The surface this nanobody was designed to cover, on an enoyl-CoA hydratase from Negativicutes, consists mostly of loops, with a few residues contributed by helices. It mixes aliphatic side chains with polar and charged ones.

Target sequence: MSEDVVKYEKSDGVAILTLNRPKSLNSMSLELINGWLAKLHFAEHDPDVRVVVITGEGRGFCAGGDLPSLDNLKTTEERRNFVAQAGMVVKLISSMSKPVIAMVNGVAAGAGFNIAIACDLCYAAQGVKFIQSFANIGLAPDCGGYYFLAKTVGLAKAKELMFTARPLLADEAHSLGLVNGVFPPEELREKTMAVAKQIAGAAPLALAMMKKEINNYGASLDETLTYEAMAMAMLLGTEDFQEGIKAFSEKRAPVFKGK

Starting nanobody: EVQLVESGGGLVQPGGSLRLSCAASGFPLEYYDMSWVRQAPGKGLEWVSYINSDGSTINYADSVKGRFTISRDNSKNTLYLQMNSLRAEDTASYYCARPYFDPEFPDVWGQGTLVTVSS

Co-folded model of the target and the binder:
Amino acid sequence: MSEDVVKYEKSDGVAILTLNRPKSLNSMSLELINGWLAKLHFAEHDPDVRVVVITGEGRGFCAGGDLPSLDNLKTTEERRNFVAQAGMVVKLISSMSKPVIAMVNGVAAGAGFNIAIACDLCYAAQGVKFIQSFANIGLAPDCGGYYFLAKTVGLAKAKELMFTARPLLADEAHSLGLVNGVFPPEELREKTMAVAKQIAGAAPLALAMMKKEINNYGASLDETLTYEAMAMAMLLGTEDFQEGIKAFSEKRAPVFKGK
Amino acid sequence: EVQLVESGGGLVQPGGSLRLSCAASGFPLEYYDMSWVRQAPGKGLEWVSYINSDGSTINYADSVKGRFTISRDNSKNTLYLQMNSLRAEDTASYYCARPYFDPEFPDVWGQGTLVTVSS
């Protein structure tokens, strides 16, 4: 039944996680945070799932922290733990072996903005707004905002967005490199799912190793070359590599099994 | 100080036309979606129209479709509502409002301008 705060569907190797507090624009209560984490963990270990897509029910993607929930935190420890738990969503998205795609169907504000851009890929509906809304209520970024935003758009643009809290339209977010594509709202799901299904057909062990190393932002060239040699040695021993060279030789599409 | 100030209300006969203006100050209008909301005497708030920040998406309540036109001039920091074919049921105080997350939940409101449609 739709009582789950994060809905889970799967089809053709793709799991779709739908944030389901639409009346609050999918704001992050503790229940939503824990449901999100549970469904991400489930998708990571589901053998039928190669790719995860995250989207929102209703008019919003995720409007950030749930203000009633935040107001109910009474001690410094409760406040730190809530924010740390929200940050675990970003950590899991970034570290899990499967690609994660944000399908940003509506406003992405505060932590919702930061989680969307922490995903491996991000596609947005035309007209969607990304808002660093923290300063409007006397707060500062969480969920990796300092890390992902500044690394992508540079310090000056990151400070402008954070200090002014002005809405950033999807087209501008795309031009800044925060979003991989912008589609009409009625095409967003079709276009995003086409990319997800393409990725679901790729060799999953290879993708897992690609994601792990490309997310290692501070690695030296020497560390990177060392990782490449070890990762390639492991991949050259897989059944998927053998299927890949056989399919190439036979001029057909490969069927990868993750082995 | 963030402010919205409406003007252009008044008394008009049924079938007539009126143009409302909303001057925004304290923020650059060009980054924000905007809405018109009205309140008939003794009634609750009724959403009228919405326009996104660059004008590419425009929506109207069914009660005003084909008669009202929302527009914006970002260079003048001004929102407009052109009201044609006015009816008695259009009598209301008209507010411009700045939706922040959701068009139905504005965070900044003007003081309103009264439109009376009466013979």
């Amino acid at each position: 039944m739709s009582e789950d705060v994060v809905k889970y569907e799967k089809s053709d190797g793709v799991a779709i996680l739908t944030l389901n507090r639409p009346k609050s624009l999918n704001s992050m209560s503790l229940e939503l945070i824990n449901g999100w984490l549970a469904k991400l963990h489930f998708a990571e270990h589901d053998p039928d799932v190669r790719v995860v897509v995250i989207t929102g029910e209703g008019r919003g993607f995720c409007a950030g922290g749930d203000l009633p929930s935040l107001d109910n935190l009474k001690t410094t420890e409760e406040r730190r733990n809530f924010v740390a738990q929200a940050g675990m969503v970003v950590k899991l998205i970034s570290s899990m072996s499967k690609p994660v795609i944000a399908m940003v169907n509506g406003v992405a504000a505060g932590a919702g903005f930061n989680i969307a851009i922490a995903c491996d890929l991000c596609y947005a509906a035309q007209g969607v707004k990304f808002i660093q809304s923290f300063a409007n209520i006397g707060l500062a970024p969480d969920c990796g905002g300092y890390y992902f935003l500044a690394k992508t758009v540079g310090l000056a643009k990151a400070k402008e967005l954070m200090f002014t809290a002005r809405p950033l339209l999807a087209d501008e977010a795309h031009s800044l490199g925060l979003v991989n594509g912008v589609f009409p709202p009625e095409e967003l799901r079709e276009k995003t799912m086409a990319v997800a299904k393409q990725i679901a057909g790729a060799a999953p062990l290879a993708l897992a190793m690609m994601k792990k190393e490309i997310n290692n932002y501070g690695a030296s060239l020497d560390e990177t070359l060392t990782y490449e040699a070890m990762a390639m040695a492991m991949l050259l021993g897989t059944e998927d590599f053998q299927e890949g060279i056989k399919a190439f030789s036979e001029k057909r599409a490969p069927v990868f099994k993750g082995k | 100080e963030v402010q919205l100030v409406e003007s252009g209300g008044g008394l008009v006969q049924p079938g007539g036309s009126l143009r409302l203006s909303c001057a925004a100050s304290g923020f650059p209008l060009e980054y924000y979606d905007m809405s018109w909301v009205r309140q008939a005497p003794g009634k609750g708030l009724e959403w009228v129209s919405y326009i996104n920040s660059d004008g590419s998406t425009i929506n109207y309540a069914d009660s005003v479709k084909g008669r009202f036109t929302i527009s914006r001039d970002n260079s003048k920091n001004t929102l407009y509502l052109q009201m044609n074919s006015l009816r008695a049921e259009d009598t209301a105080s008209y507010y411009c409002a700045r939706p922040y997350f959701d068009p139905e939940f504005p965070d900044v409101w003007g003081q309103g301008t009264l439109v009376t449609v009466s013979s």

All structures and binding outcomes here were computed, and none was measured. Residues are numbered sequentially along each chain, without an antibody numbering scheme.

In the starting model, the binder's CDR1 rested Tyr31 against target Arg166 and Tyr32 against target Pro167, while its Asp33 formed a salt bridge with target Lys129. From CDR3, Tyr100 lay against target Ile131 and Ser133 and hydrogen-bonded to the target, Phe101 covered a largely aliphatic patch, and Asp102 and Glu104 paired with target Arg59. A script chose the substitutions, building each mutant on the current lead, the best design up to that point.

## Mutant 1: P99V

With P99V, the binder was predicted to outperform the starting design. Pro99, in CDR3, had only grazed target Lys129, and Val99 made no consistent contact. Elsewhere, binder Asp33 stopped packing against Lys129, and binder Phe101 against target Ser133.

These contacts did not explain the gain, though removing proline's backbone constraint may have let the loop settle more comfortably. This mutant became the current lead.

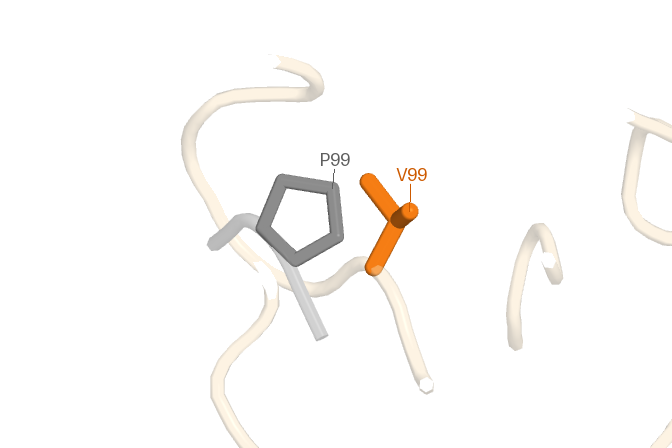
P99V, with no target residue near enough to draw, in the close-up colours of gray for the old side chain, orange for the new and blue for the target. These views use one predicted model apiece and draw its polar contacts as dashes; the text counts only contacts that most of the models share.

## Mutant 2: Y31S+Y100S

Introducing Y31S+Y100S sharply decreased the predicted affinity. In the current lead, Tyr31 leaned on target Arg166, while Tyr100 lay against target Ile131 and Pro167 and hydrogen-bonded to target Asn136 and the backbone of Ala165.

The mutant could not be placed reliably on the target. Serine keeps a hydroxyl but lacks tyrosine's ring and reach, so either substitution could have hurt. Neither was kept.

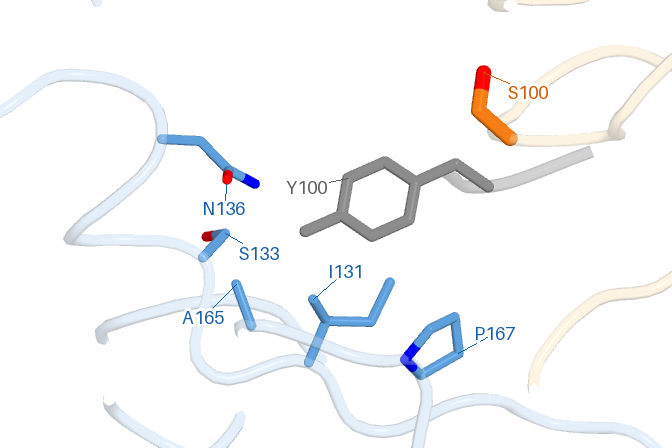
Y100S, laid onto the earlier design's pose, with target Ile131, Ser133, Asn136, Ala165 and Pro167.

## Mutant 3: S53N

When S53N was introduced, the computed verdict was impaired binding. Ser53, in CDR2, had just brushed target Leu169, and with asparagine the binder's position became uncertain. A larger polar group may have been awkward beside leucine, although so light a contact offered little evidence. Ser53 stayed.

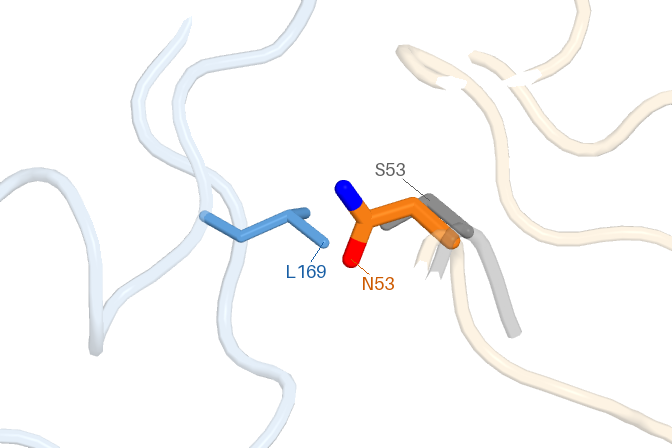
S53N beside target Leu169.

## Mutant 4: E30K+P103I

Engineered into the current lead, E30K+P103I tightened the modelled binding. Position 30 in CDR1 had no lasting contact as either glutamate or lysine. In CDR3, Pro103 had skimmed target Arg59, whereas Ile103 found no regular partner. Binder Phe101 regained its contact with target Ser133 and lost those with Leu25 and Val107.

The benefit was presumably indirect, arising from the charge reversal, a freer CDR3 backbone or both. Neither substitution was tested alone, and both were carried forward.

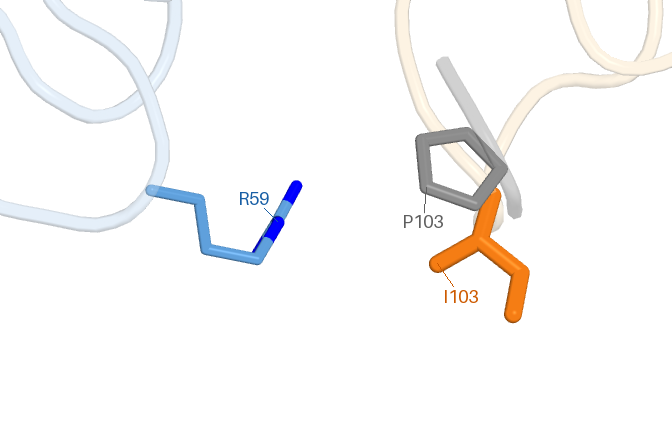
P103I near target Arg59.

## Mutant 5: Y100F+F101Y

Under Y100F+F101Y, the interface was predicted to become much weaker. In effect, a hydroxyl moved from one CDR3 ring to the next. Binder Tyr100 had hydrogen-bonded to target Asn136 and Ala165, and binder Phe101 had rested on target Ala109, Ile131 and Ser133.

No dependable arrangement emerged for the mutant. It may have lost a polar group where one was useful, gained one in mostly nonpolar surroundings, or both. The pair was dropped.

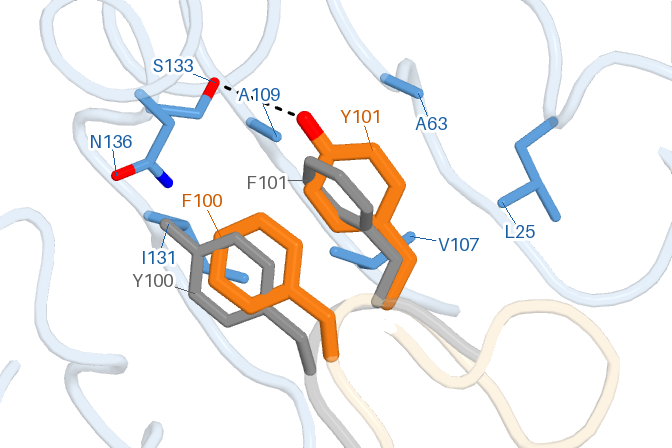
Y100F+F101Y among target Leu25, Ala63, Val107, Ala109, Ile131, Ser133 and Asn136.

## Mutant 6: Y100S

For Y100S, the computed call was far worse. Binder Ser100 made only glancing contact with target Lys129, Ile131 and Pro167. The tyrosine's close packing was gone, as were its hydrogen bonds to target Asn136 and the Ala165 backbone.

This substitution was therefore enough for a large loss without the Y31S that accompanied it earlier. Serine was probably too short to cover the nonpolar surface or reach the polar partners. Tyr100 remained.

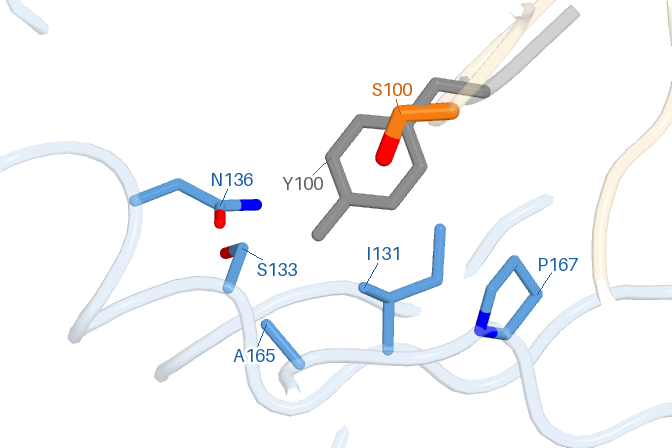
Y100S with target Ile131, Ser133, Asn136, Ala165 and Pro167.

## Mutant 7: S53T

With S53T, the binder was predicted to underperform the current lead. Ser53 had lightly touched target Lys129 and Leu169, and threonine kept only the faint contact with Leu169. That difference hardly explained the result, but since asparagine had also lost, this CDR2 position may have had little room for anything larger than serine. Ser53 was retained.

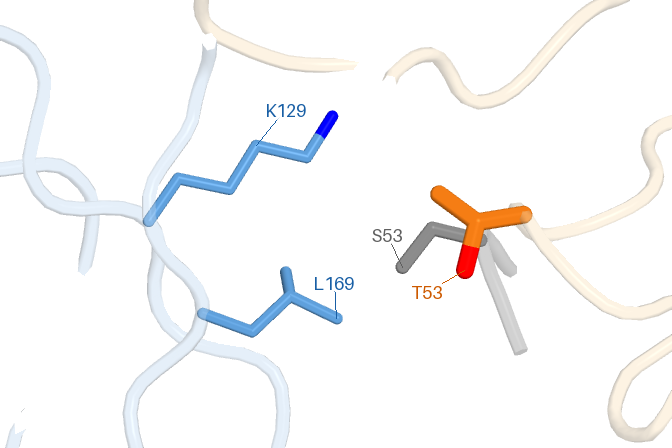
S53T near target Lys129 and Leu169.

## Mutant 8: Y100F+D102S

Introducing Y100F+D102S greatly lowered the expected affinity. Binder Asp102 had sat against target Leu25 and formed a salt bridge with target Arg59, which neutral serine cannot do. Phenylalanine at binder position 100, meanwhile, offered no side-chain hydrogen bond to target Asn136 or Ala165.

The modelled complex was too uncertain to read, and the loss could not be divided between the substitutions. Both were discarded.

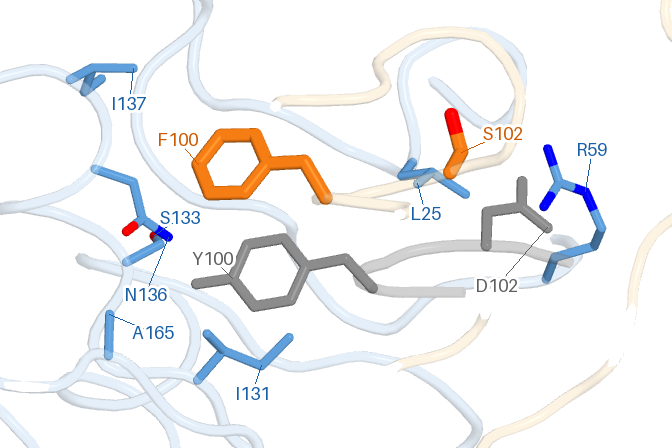
Y100F+D102S with target Leu25, Arg59, Ile131, Ser133, Asn136, Ile137 and Ala165.

## Mutant 9: D102W

When D102W was introduced, the predicted verdict was severe impairment. Tryptophan might seem a good partner for target Leu25, but it removed the negative charge facing target Arg59 and added considerable bulk. The binder had no convincing placement, plausibly because of the missing salt bridge, perhaps compounded by crowding. Asp102 stayed.

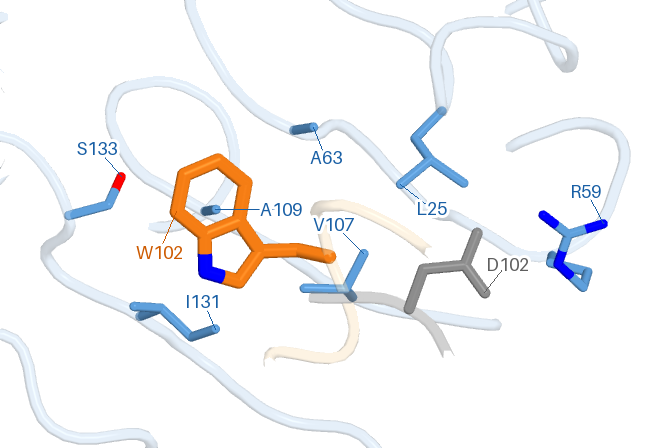
D102W, laid onto the earlier design's pose, with target residues including Leu25, Arg59, Ala63 and Val107.

## Mutant 10: F101W

Engineered into the current lead, F101W loosened the predicted binding. Binder Phe101 had contacted target Ala109, Ile131 and Ser133, while the larger tryptophan kept only Ala109. Binder Tyr100 gained a backbone hydrogen bond to target Lys129, evidently too little to compensate. The indole probably fitted this patch of modestly sized side chains less well, and it was not adopted.

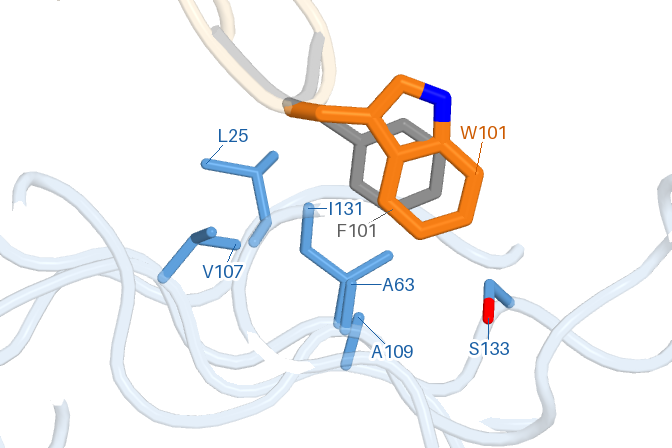
F101W among target Leu25, Ala63, Val107, Ala109, Ile131 and Ser133.

## Mutant 11: Y31W

Under Y31W, the modelled interface became far weaker. Binder Trp31 still lay against target Arg166, as tyrosine had, and also reached target Thr164. The contacts thus gave no explanation, although the bulkier ring may have sat less comfortably along the arginine. Touching more of the target was no guarantee of a better design, and Tyr31 was kept.

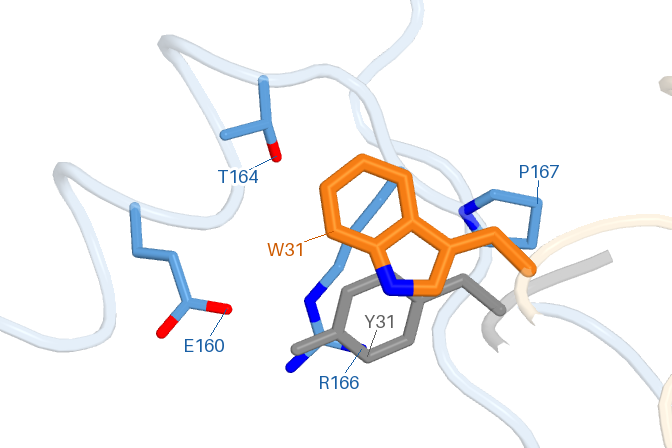
Y31W with target Glu160, Thr164, Arg166 and Pro167.

## Mutant 12: D102G

For D102G, the predicted call was much worse. Glycine left no side chain to meet target Leu25 or Arg59, and the binder's placement was unresolved. Extra loop flexibility may have contributed, but every replacement at position 102, large or small, had removed the carboxylate. That pointed to the salt bridge as the likely common factor, and Asp102 remained.

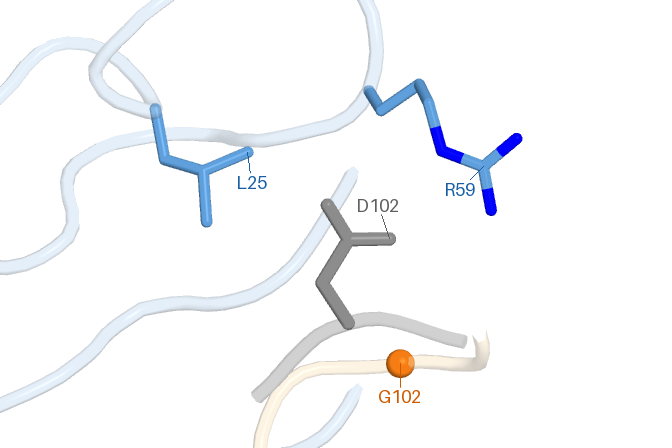
D102G beside target Leu25 and Arg59.

## Mutant 13: Y31H

With Y31H, the binder fell short of the current lead in predicted binding. His31 preserved the contact with target Arg166, and the penalty was milder than with tryptophan. Aromatic rings can interact favorably with arginine's flat, positive end, and histidine's smaller ring may have done so less well. Tyrosine appeared to offer the better fit and stayed.

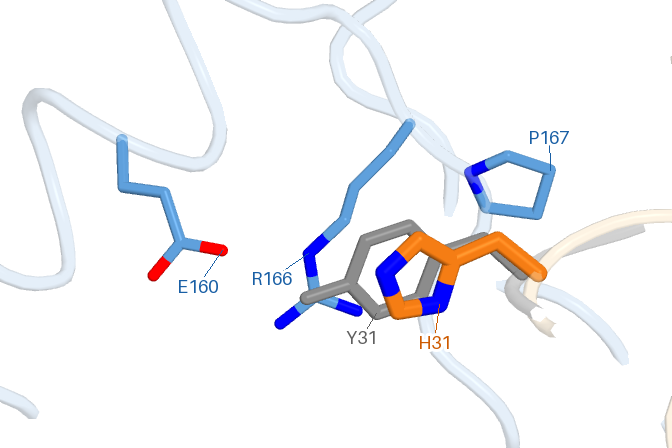
Y31H with target Glu160, Arg166 and Pro167.

## Mutant 14: F101I

Introducing F101I increased the predicted affinity. Where binder Phe101 had met target Ala109, Ile131 and Ser133, isoleucine nestled against target Val107 and Ala109, and binder Tyr100 picked up the Ser133 contact. In CDR2, Asp54 came to rest on target Leu169, though also near the like charge of target Asp171.

A compact, branched side chain may have matched the aliphatic patch better and let its neighbors settle. The substitution was kept.

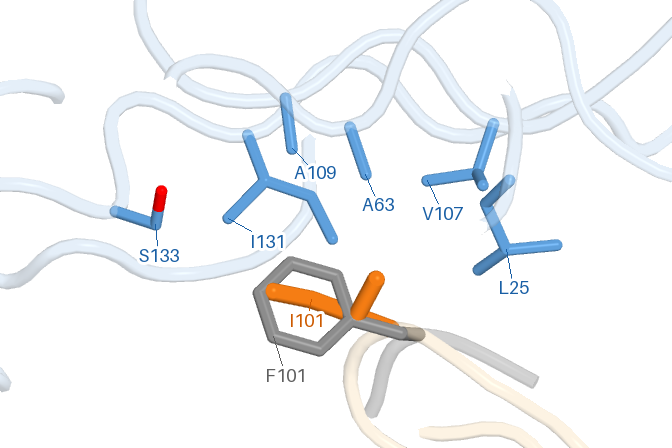
F101I among target Leu25, Ala63, Val107, Ala109, Ile131 and Ser133.

## The resulting design

The best design overall combined E30K+P99V+F101I+P103I. Its predicted binding was far better than that of the starting nanobody, although confidence in the modelled interface was only moderate.

Final sequence: EVQLVESGGGLVQPGGSLRLSCAASGFPLKYYDMSWVRQAPGKGLEWVSYINSDGSTINYADSVKGRFTISRDNSKNTLYLQMNSLRAEDTASYYCARVYIDIEFPDVWGQGTLVTVSS

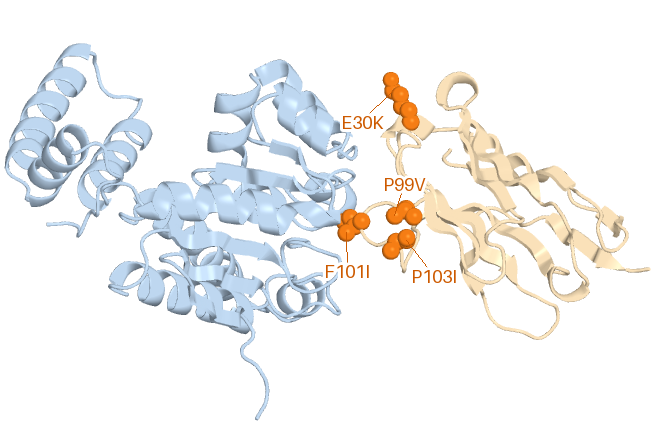
The final complex, with the target in pale blue, the binder in pale orange and the side chains changed by E30K+P99V+F101I+P103I as orange spheres.

## What this target wants from a binder

The predictions favored an interface centered on CDR3. Binder position 100 did best as tyrosine, which packed against target Ile131, Ser133 and Pro167 and hydrogen-bonded to Asn136 and the Ala165 backbone. Position 101 favored isoleucine over phenylalanine or tryptophan against target Val107 and Ala109. Position 102 favored aspartate opposite target Arg59, a residue that binder Glu104, never varied, also engaged.

In CDR1, tyrosine at position 31 was the best partner tried for target Arg166, while binder Tyr32 and Asp33 kept contacts whose importance went untested. Valine was preferred to proline at binder position 99, and Lys30 with Ile103 helped as a pair, all without consistent target contact.

The changes to avoid in the binder, by these predictions, were shortening Tyr100, removing the charge at 102, enlarging Ser53, putting tryptophan at 101 and exchanging Tyr31 for tryptophan or histidine. Removing the Tyr100 hydroxyl also looked risky, though it was only tried alongside other substitutions.